The target is a YokE-like PH domain-containing protein from Lachnospiraceae: MLTEEKLENLILKYDIPYNHNIALARRTTGREWVLPDTLENVKEFEKAEYFYVCFSEQGICIFPALENWNSGEPLVFGWKQITGFEVKKGWFTENDLRLSSGKVRLRLKLVKKMANNSWVRENMIFLDSVNYYRR

The starting binder is a nanobody, numbered sequentially along its chain: QVQLVESGGGLVQSGDSLRLSCTASGRDFSNFRRGWYRQAPGKRRELVADITSSGIANYADSVKGRFTISRDNTKDTVYLQMNSLKPEDTAVYYCNAFNWFENEEYWGKGTQVTVSS

The target site spans a helix end (Leu12, Lys13, Tyr14), loops (Asp15, Ile16, Pro17, Gln58) and strands (Gly59, Val76, Gly78). Initially, the binder's Arg33 forms a salt bridge with Asp15, Ser53 and Trp100 hydrogen-bond to that same aspartate, Asn31 and Asn99 meet Gln58, and Phe101 lies against the strands.

All structures and binding outcomes here come from computation, not from measurement. Each variant edits the current lead, the best binder so far.

## Two CDR2 edits

Would we expect Thr52Ser/Ser54Phe to bind less well than the starting design? No, better binding is predicted, and it becomes the current lead. Ser54 only grazed target Leu12, whereas Phe54 packs against Leu12, Asp15, Ile16 and Pro17. Position 52 stays marginal, and binder Ser53 and Trp100 lose their hydrogen bonds to Asp15. Covering this largely nonpolar patch plausibly helps, though the edits are not tested separately.

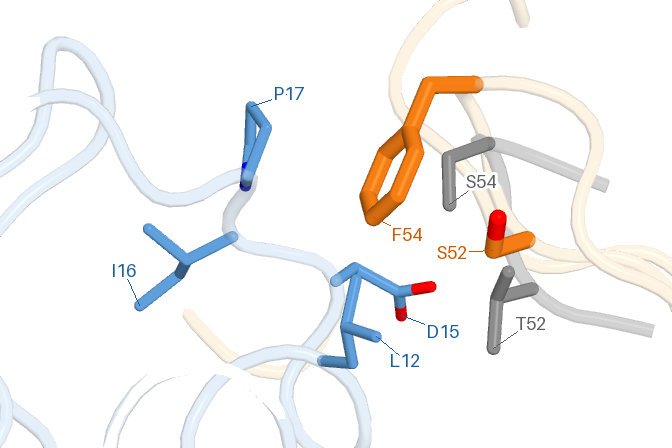
Thr52Ser/Ser54Phe beside target Leu12, Asp15, Ile16 and Pro17, with old side chains gray, new ones orange and target residues blue. Each close-up shows one of several predicted models, with close polar atoms joined by dashes; the text counts only contacts that most of the models share.

## Valine in CDR3

How does Phe101Val change predicted affinity? It lowers it sharply, leaving no reliable bound arrangement. Phe101 rested on target Ile16, Gln58, Gly59, Cys61, Val76 and Gly78. Glycines leave room for a ring to approach the backbone, and valine is probably too short to fill that space.

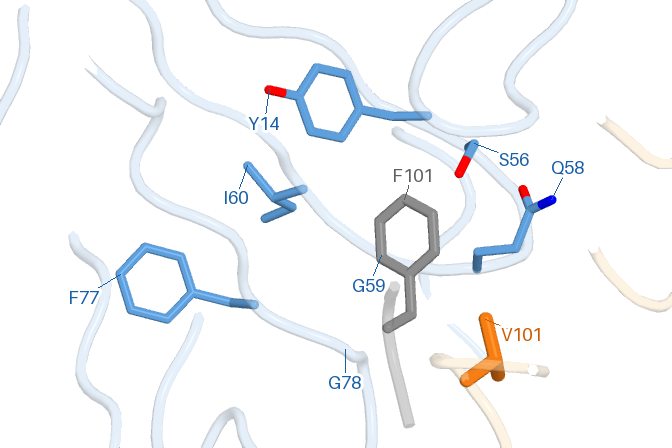
Phe101Val near target Gln58, Gly59 and Gly78.

## Tryptophan at 54

How does Phe54Trp compare with the current lead? It binds more weakly in the model. Tryptophan keeps target Asp15 and Pro17 and adds a hydrogen bond to Asp15's backbone, but leaves Leu12 and Ile16. Binder Trp100 also trades its bond to Lys13 for one to Asp15. The larger ring may fit less snugly.

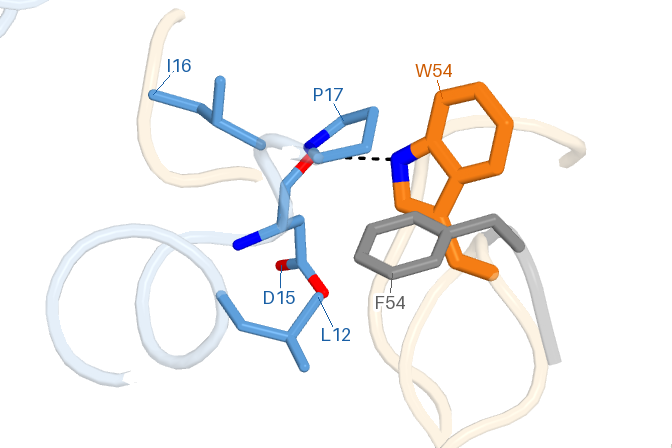
Phe54Trp beside target Leu12, Asp15, Ile16 and Pro17.

## Glycine with leucine

Would we expect Arg33Gly/Phe54Leu to bind less well? Yes, far weaker binding is predicted, with no convincing placement on the target. Besides its salt bridge, CDR1's Arg33 hydrogen-bonded to the backbone of target Leu12 and Lys13. Glycine has no side chain for either job, but the ring at 54 is gone too.

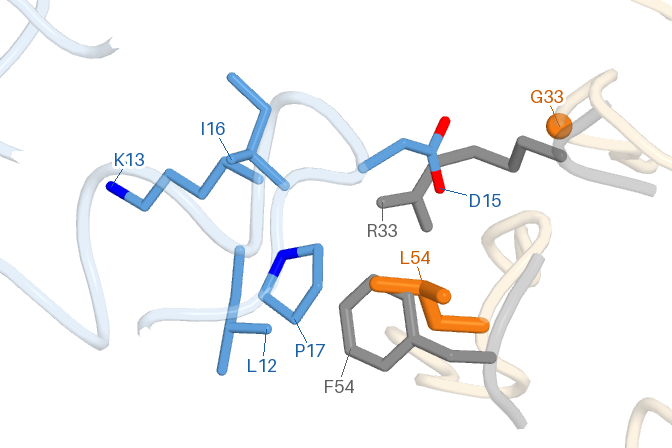
Arg33Gly/Phe54Leu near target Leu12, Lys13, Asp15 and Pro17.

## Leucine alone

What does Phe54Leu alone do to affinity? It probably leaves it about unchanged, so Phe54 stays. Leucine packs on target Asp15 and Pro17, apparently enough even though contact with Leu12 and Ile16 lapses. That points to Arg33Gly as the damaging edit in the previous pair.

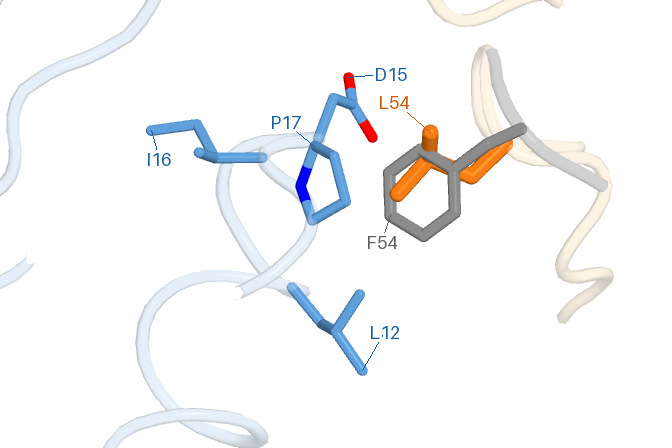
Phe54Leu beside target Leu12, Asp15, Ile16 and Pro17.

## Edits in CDR1 and CDR3

How does Arg33Asn/Phe101Ile compare with the current lead? Its predicted binding is much weaker, and it finds no dependable pose. Asparagine lacks arginine's charge and reach toward target Asp15, while isoleucine offers the strands no flat ring. Either could be responsible.

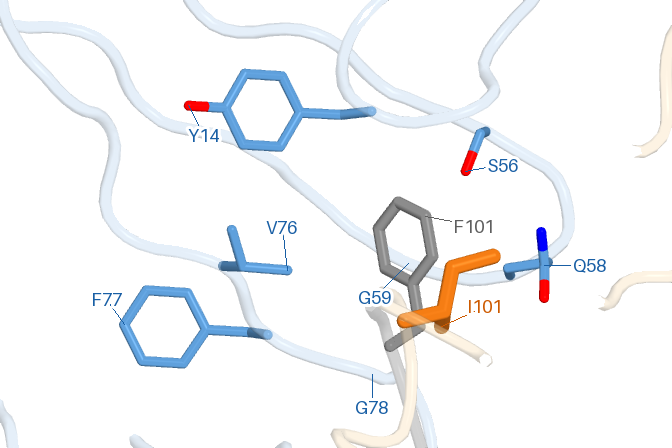
Phe101Ile laid onto the earlier design's pose, near target Gln58, Gly59, Val76 and Gly78.

## Asparagine at 54

Would we expect Phe54Asn to bind less well? Yes, weaker binding is anticipated. Of phenylalanine's target partners, asparagine retains only Pro17. A small polar amide seems a poor cover for this patch, and binder Phe101's new contact with target Ile60 does not compensate.

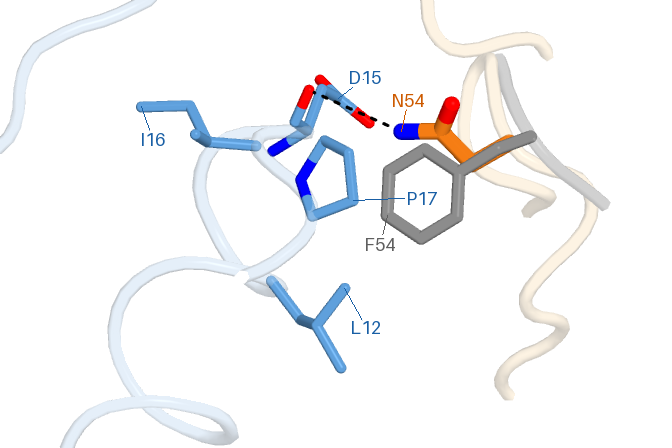
Phe54Asn beside target Leu12, Asp15, Ile16 and Pro17.

## Histidine with aspartate

How does Phe54His/Asn58Asp change affinity? It probably lowers it. His54 packs only on target Pro17, although binder Ser53 regains its backbone bond to Asp15. The binder's residue 58 makes no lasting contact either way. Histidine's polarity is a plausible cause, but the added negative charge cannot be excluded.

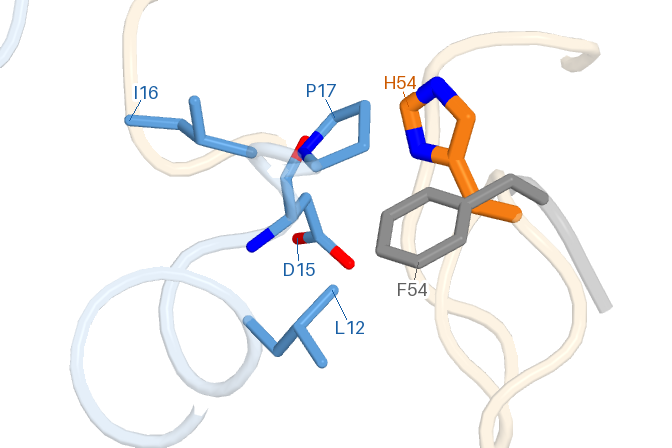
Phe54His beside target Leu12, Asp15, Ile16 and Pro17.

## Moving a CDR3 ring

How does Asn99Tyr/Phe101Asn compare with the current lead? It is modelled to bind far more weakly, with no trustworthy complex. Asn99 hydrogen-bonded to target Gln58, and Phe101 covered the neighboring strands. A ring at 99 apparently cannot substitute for one at 101, and may bring its own problems.

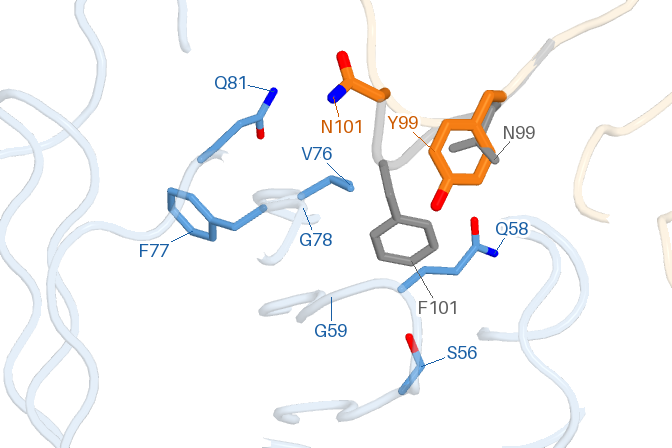
Asn99Tyr/Phe101Asn laid onto the earlier design's pose, near target Gln58, Gly59 and Gly78.

## Aspartate with isoleucine

Would we expect Arg33Asp/Trp100Ile to bind less well? Yes, the predicted drop is large, and the binder's placement becomes uncertain. Aspartate would put a negative charge near target Asp15, inviting repulsion. Isoleucine also removes the ring that packed on target Tyr14 and bonded to Lys13's backbone, so the blame may be shared.

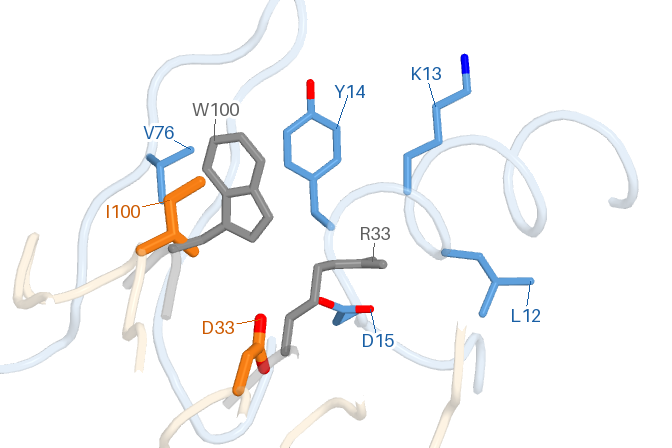
Arg33Asp/Trp100Ile near target Lys13, Tyr14 and Asp15.

## Threonine at 33

How does Arg33Thr change affinity? It probably raises it, making this the current lead. The salt bridge goes, but Thr33 hydrogen-bonds to target Asp15 through both backbone and side chain. Binder Ser52 now bonds to Leu12's backbone and packs on Lys13, and Ser53 regains its backbone bond to Asp15.

These gains come despite lost contacts with target Gln58 and the loss of Trp100's bond to Lys13. A short hydroxyl-bearing side chain may let CDR2 settle closer while still satisfying Asp15, which glycine's missing side chain could not do.

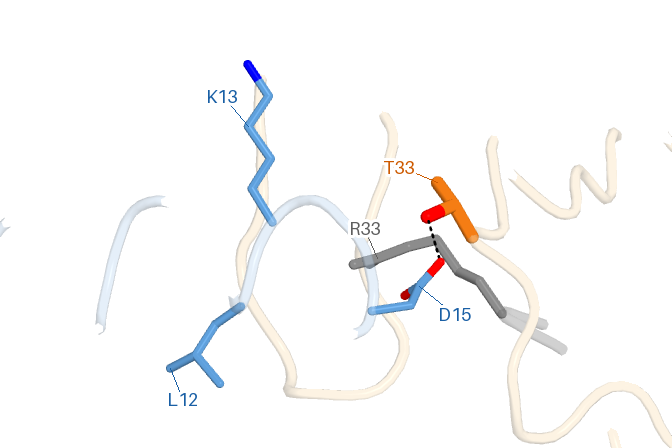
Arg33Thr beside target Leu12, Lys13 and Asp15.

## Two small additions

How does Phe32Tyr/Ser52Thr compare with the current lead? It binds much more weakly in the model. Residue 32 only brushes target Asp15 either way. Thr52 still packs on target Lys13 but loses serine's bond to Leu12, while binder Thr33 loses its backbone bond to Asp15 and Ile56 leaves Lys13. The extra methyl may crowd this junction, though tyrosine could contribute.

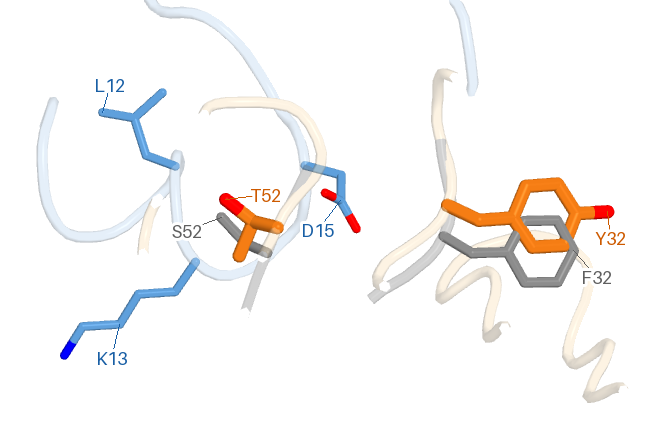
Phe32Tyr/Ser52Thr near target Leu12, Lys13 and Asp15.

## Methionine with valine

Would we expect Arg34Met/Ile56Val to bind less well? No, better binding is anticipated, and both edits carry forward. Binder Val56 packs on target Leu12 and Lys13 as isoleucine did, and residue 34 has no persistent contact before or after. Binder Asn31 returns to target Gln58, but the contacts do little to explain the gain.

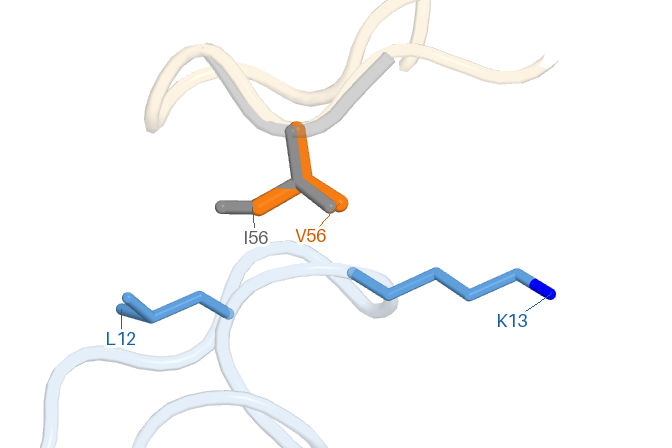
Ile56Val beside target Leu12 and Lys13.

## The CDR2 serines

How does Ser52Tyr/Ser53Arg change predicted affinity? It lowers it greatly, and no credible pose emerges. The serines hydrogen-bonded to target Leu12's backbone and to Asp15. Arginine might seem a natural partner for aspartate, but there is probably too little room for this bulky pair.

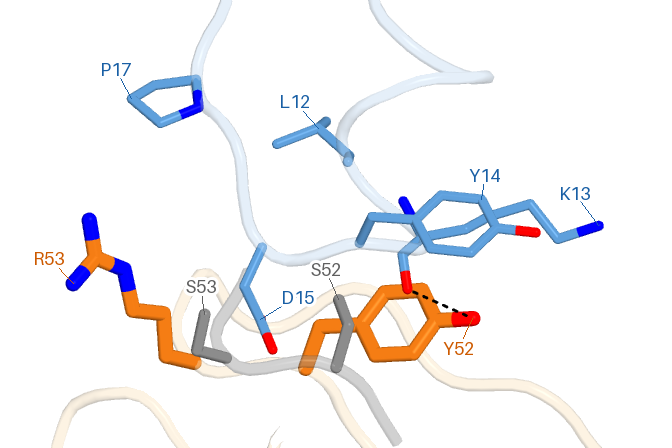
Ser52Tyr/Ser53Arg near target Leu12, Lys13 and Asp15.

## Lysine at 103

How does Asn103Lys compare with the current lead? It is predicted to bind more tightly and takes over the lead. Asn103, in CDR3, had no stable target contact, whereas lysine hydrogen-bonds to the backbone of target Val76. Its length likely brings a donor within reach of that strand.

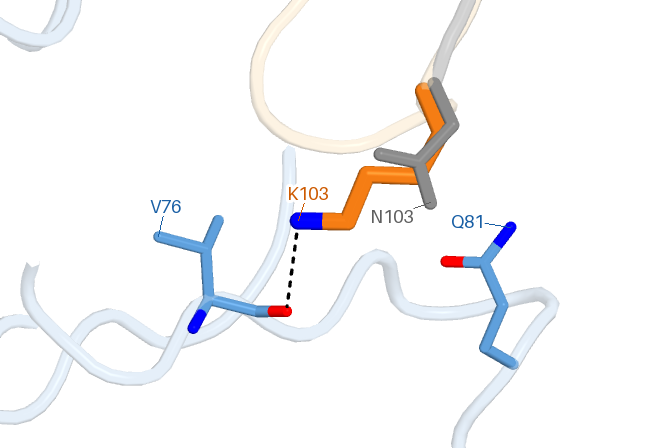
Asn103Lys near target Val76 and Gln81.

## The CDR3 aromatics

Would we expect Trp100Glu/Phe101Gln to bind less well? Yes, far weaker binding is predicted, without a well-defined complex. Trp100 packed on target Tyr14, while Phe101 covered the strands and made a backbone-to-backbone hydrogen bond with target Gly78. Flexible polar side chains probably cannot reproduce that packing.

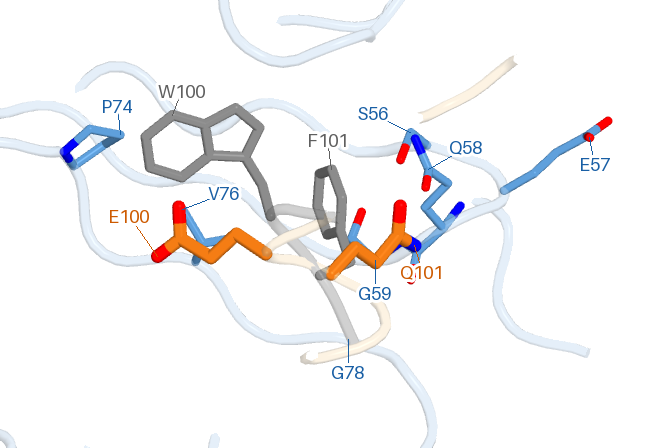
Trp100Glu/Phe101Gln laid onto the earlier design's pose, near target Gln58, Gly59, Val76 and Gly78.

## Threonine at 57

How does Ala57Thr change affinity? It probably leaves it about the same, and the edit is not kept. Neither side chain at this CDR2 position holds contact with the target, which fits the neutral result.

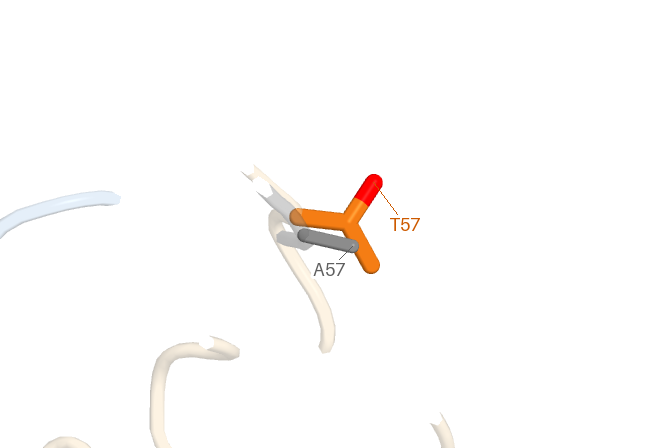
Ala57Thr, with no target residue close enough to be drawn.

## What the target favors

The best design carries Arg33Thr/Arg34Met/Thr52Ser/Ser54Phe/Ile56Val/Asn103Lys and is predicted to bind far better than the start, through a confidently modelled interface.

Its sequence is: QVQLVESGGGLVQSGDSLRLSCTASGRDFSNFTMGWYRQAPGKRRELVADISSFGVANYADSVKGRFTISRDNTKDTVYLQMNSLKPEDTAVYYCNAFNWFEKEEYWGKGTQVTVSS

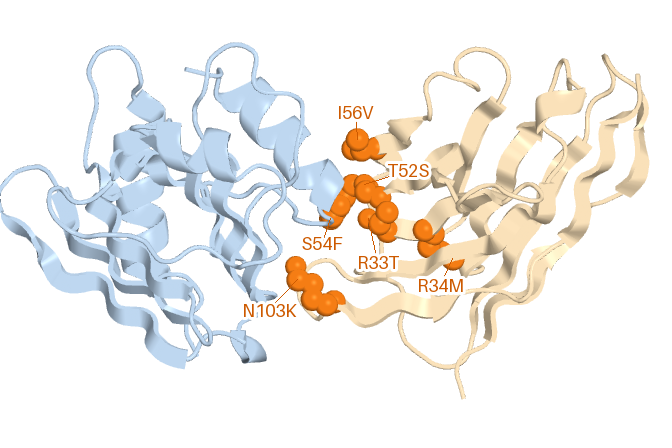
The final complex, with the target pale blue, the binder pale orange and side chains that differ from the start as orange spheres.

The predictions favor small hydrogen-bonding residues around target Leu12 to Asp15: threonine at binder position 33 and serines at 52 and 53. Position 54 suits a medium-sized nonpolar side chain, phenylalanine or leucine, over target Pro17, while Val56 covers Leu12 and Lys13. In CDR3, they favor keeping Phe101 against the strands and Trp100 on target Tyr14, with Lys103 reaching Val76's backbone. Binder Asn31 and Asn99 hold target Gln58.

They argue against replacing Phe101, placing tryptophan or a polar residue at 54, or using glycine at 33. Bulk at 52 and 53, asparagine or aspartate at 33, and replacing Trp100 also look unfavorable, though those edits were only tried in pairs.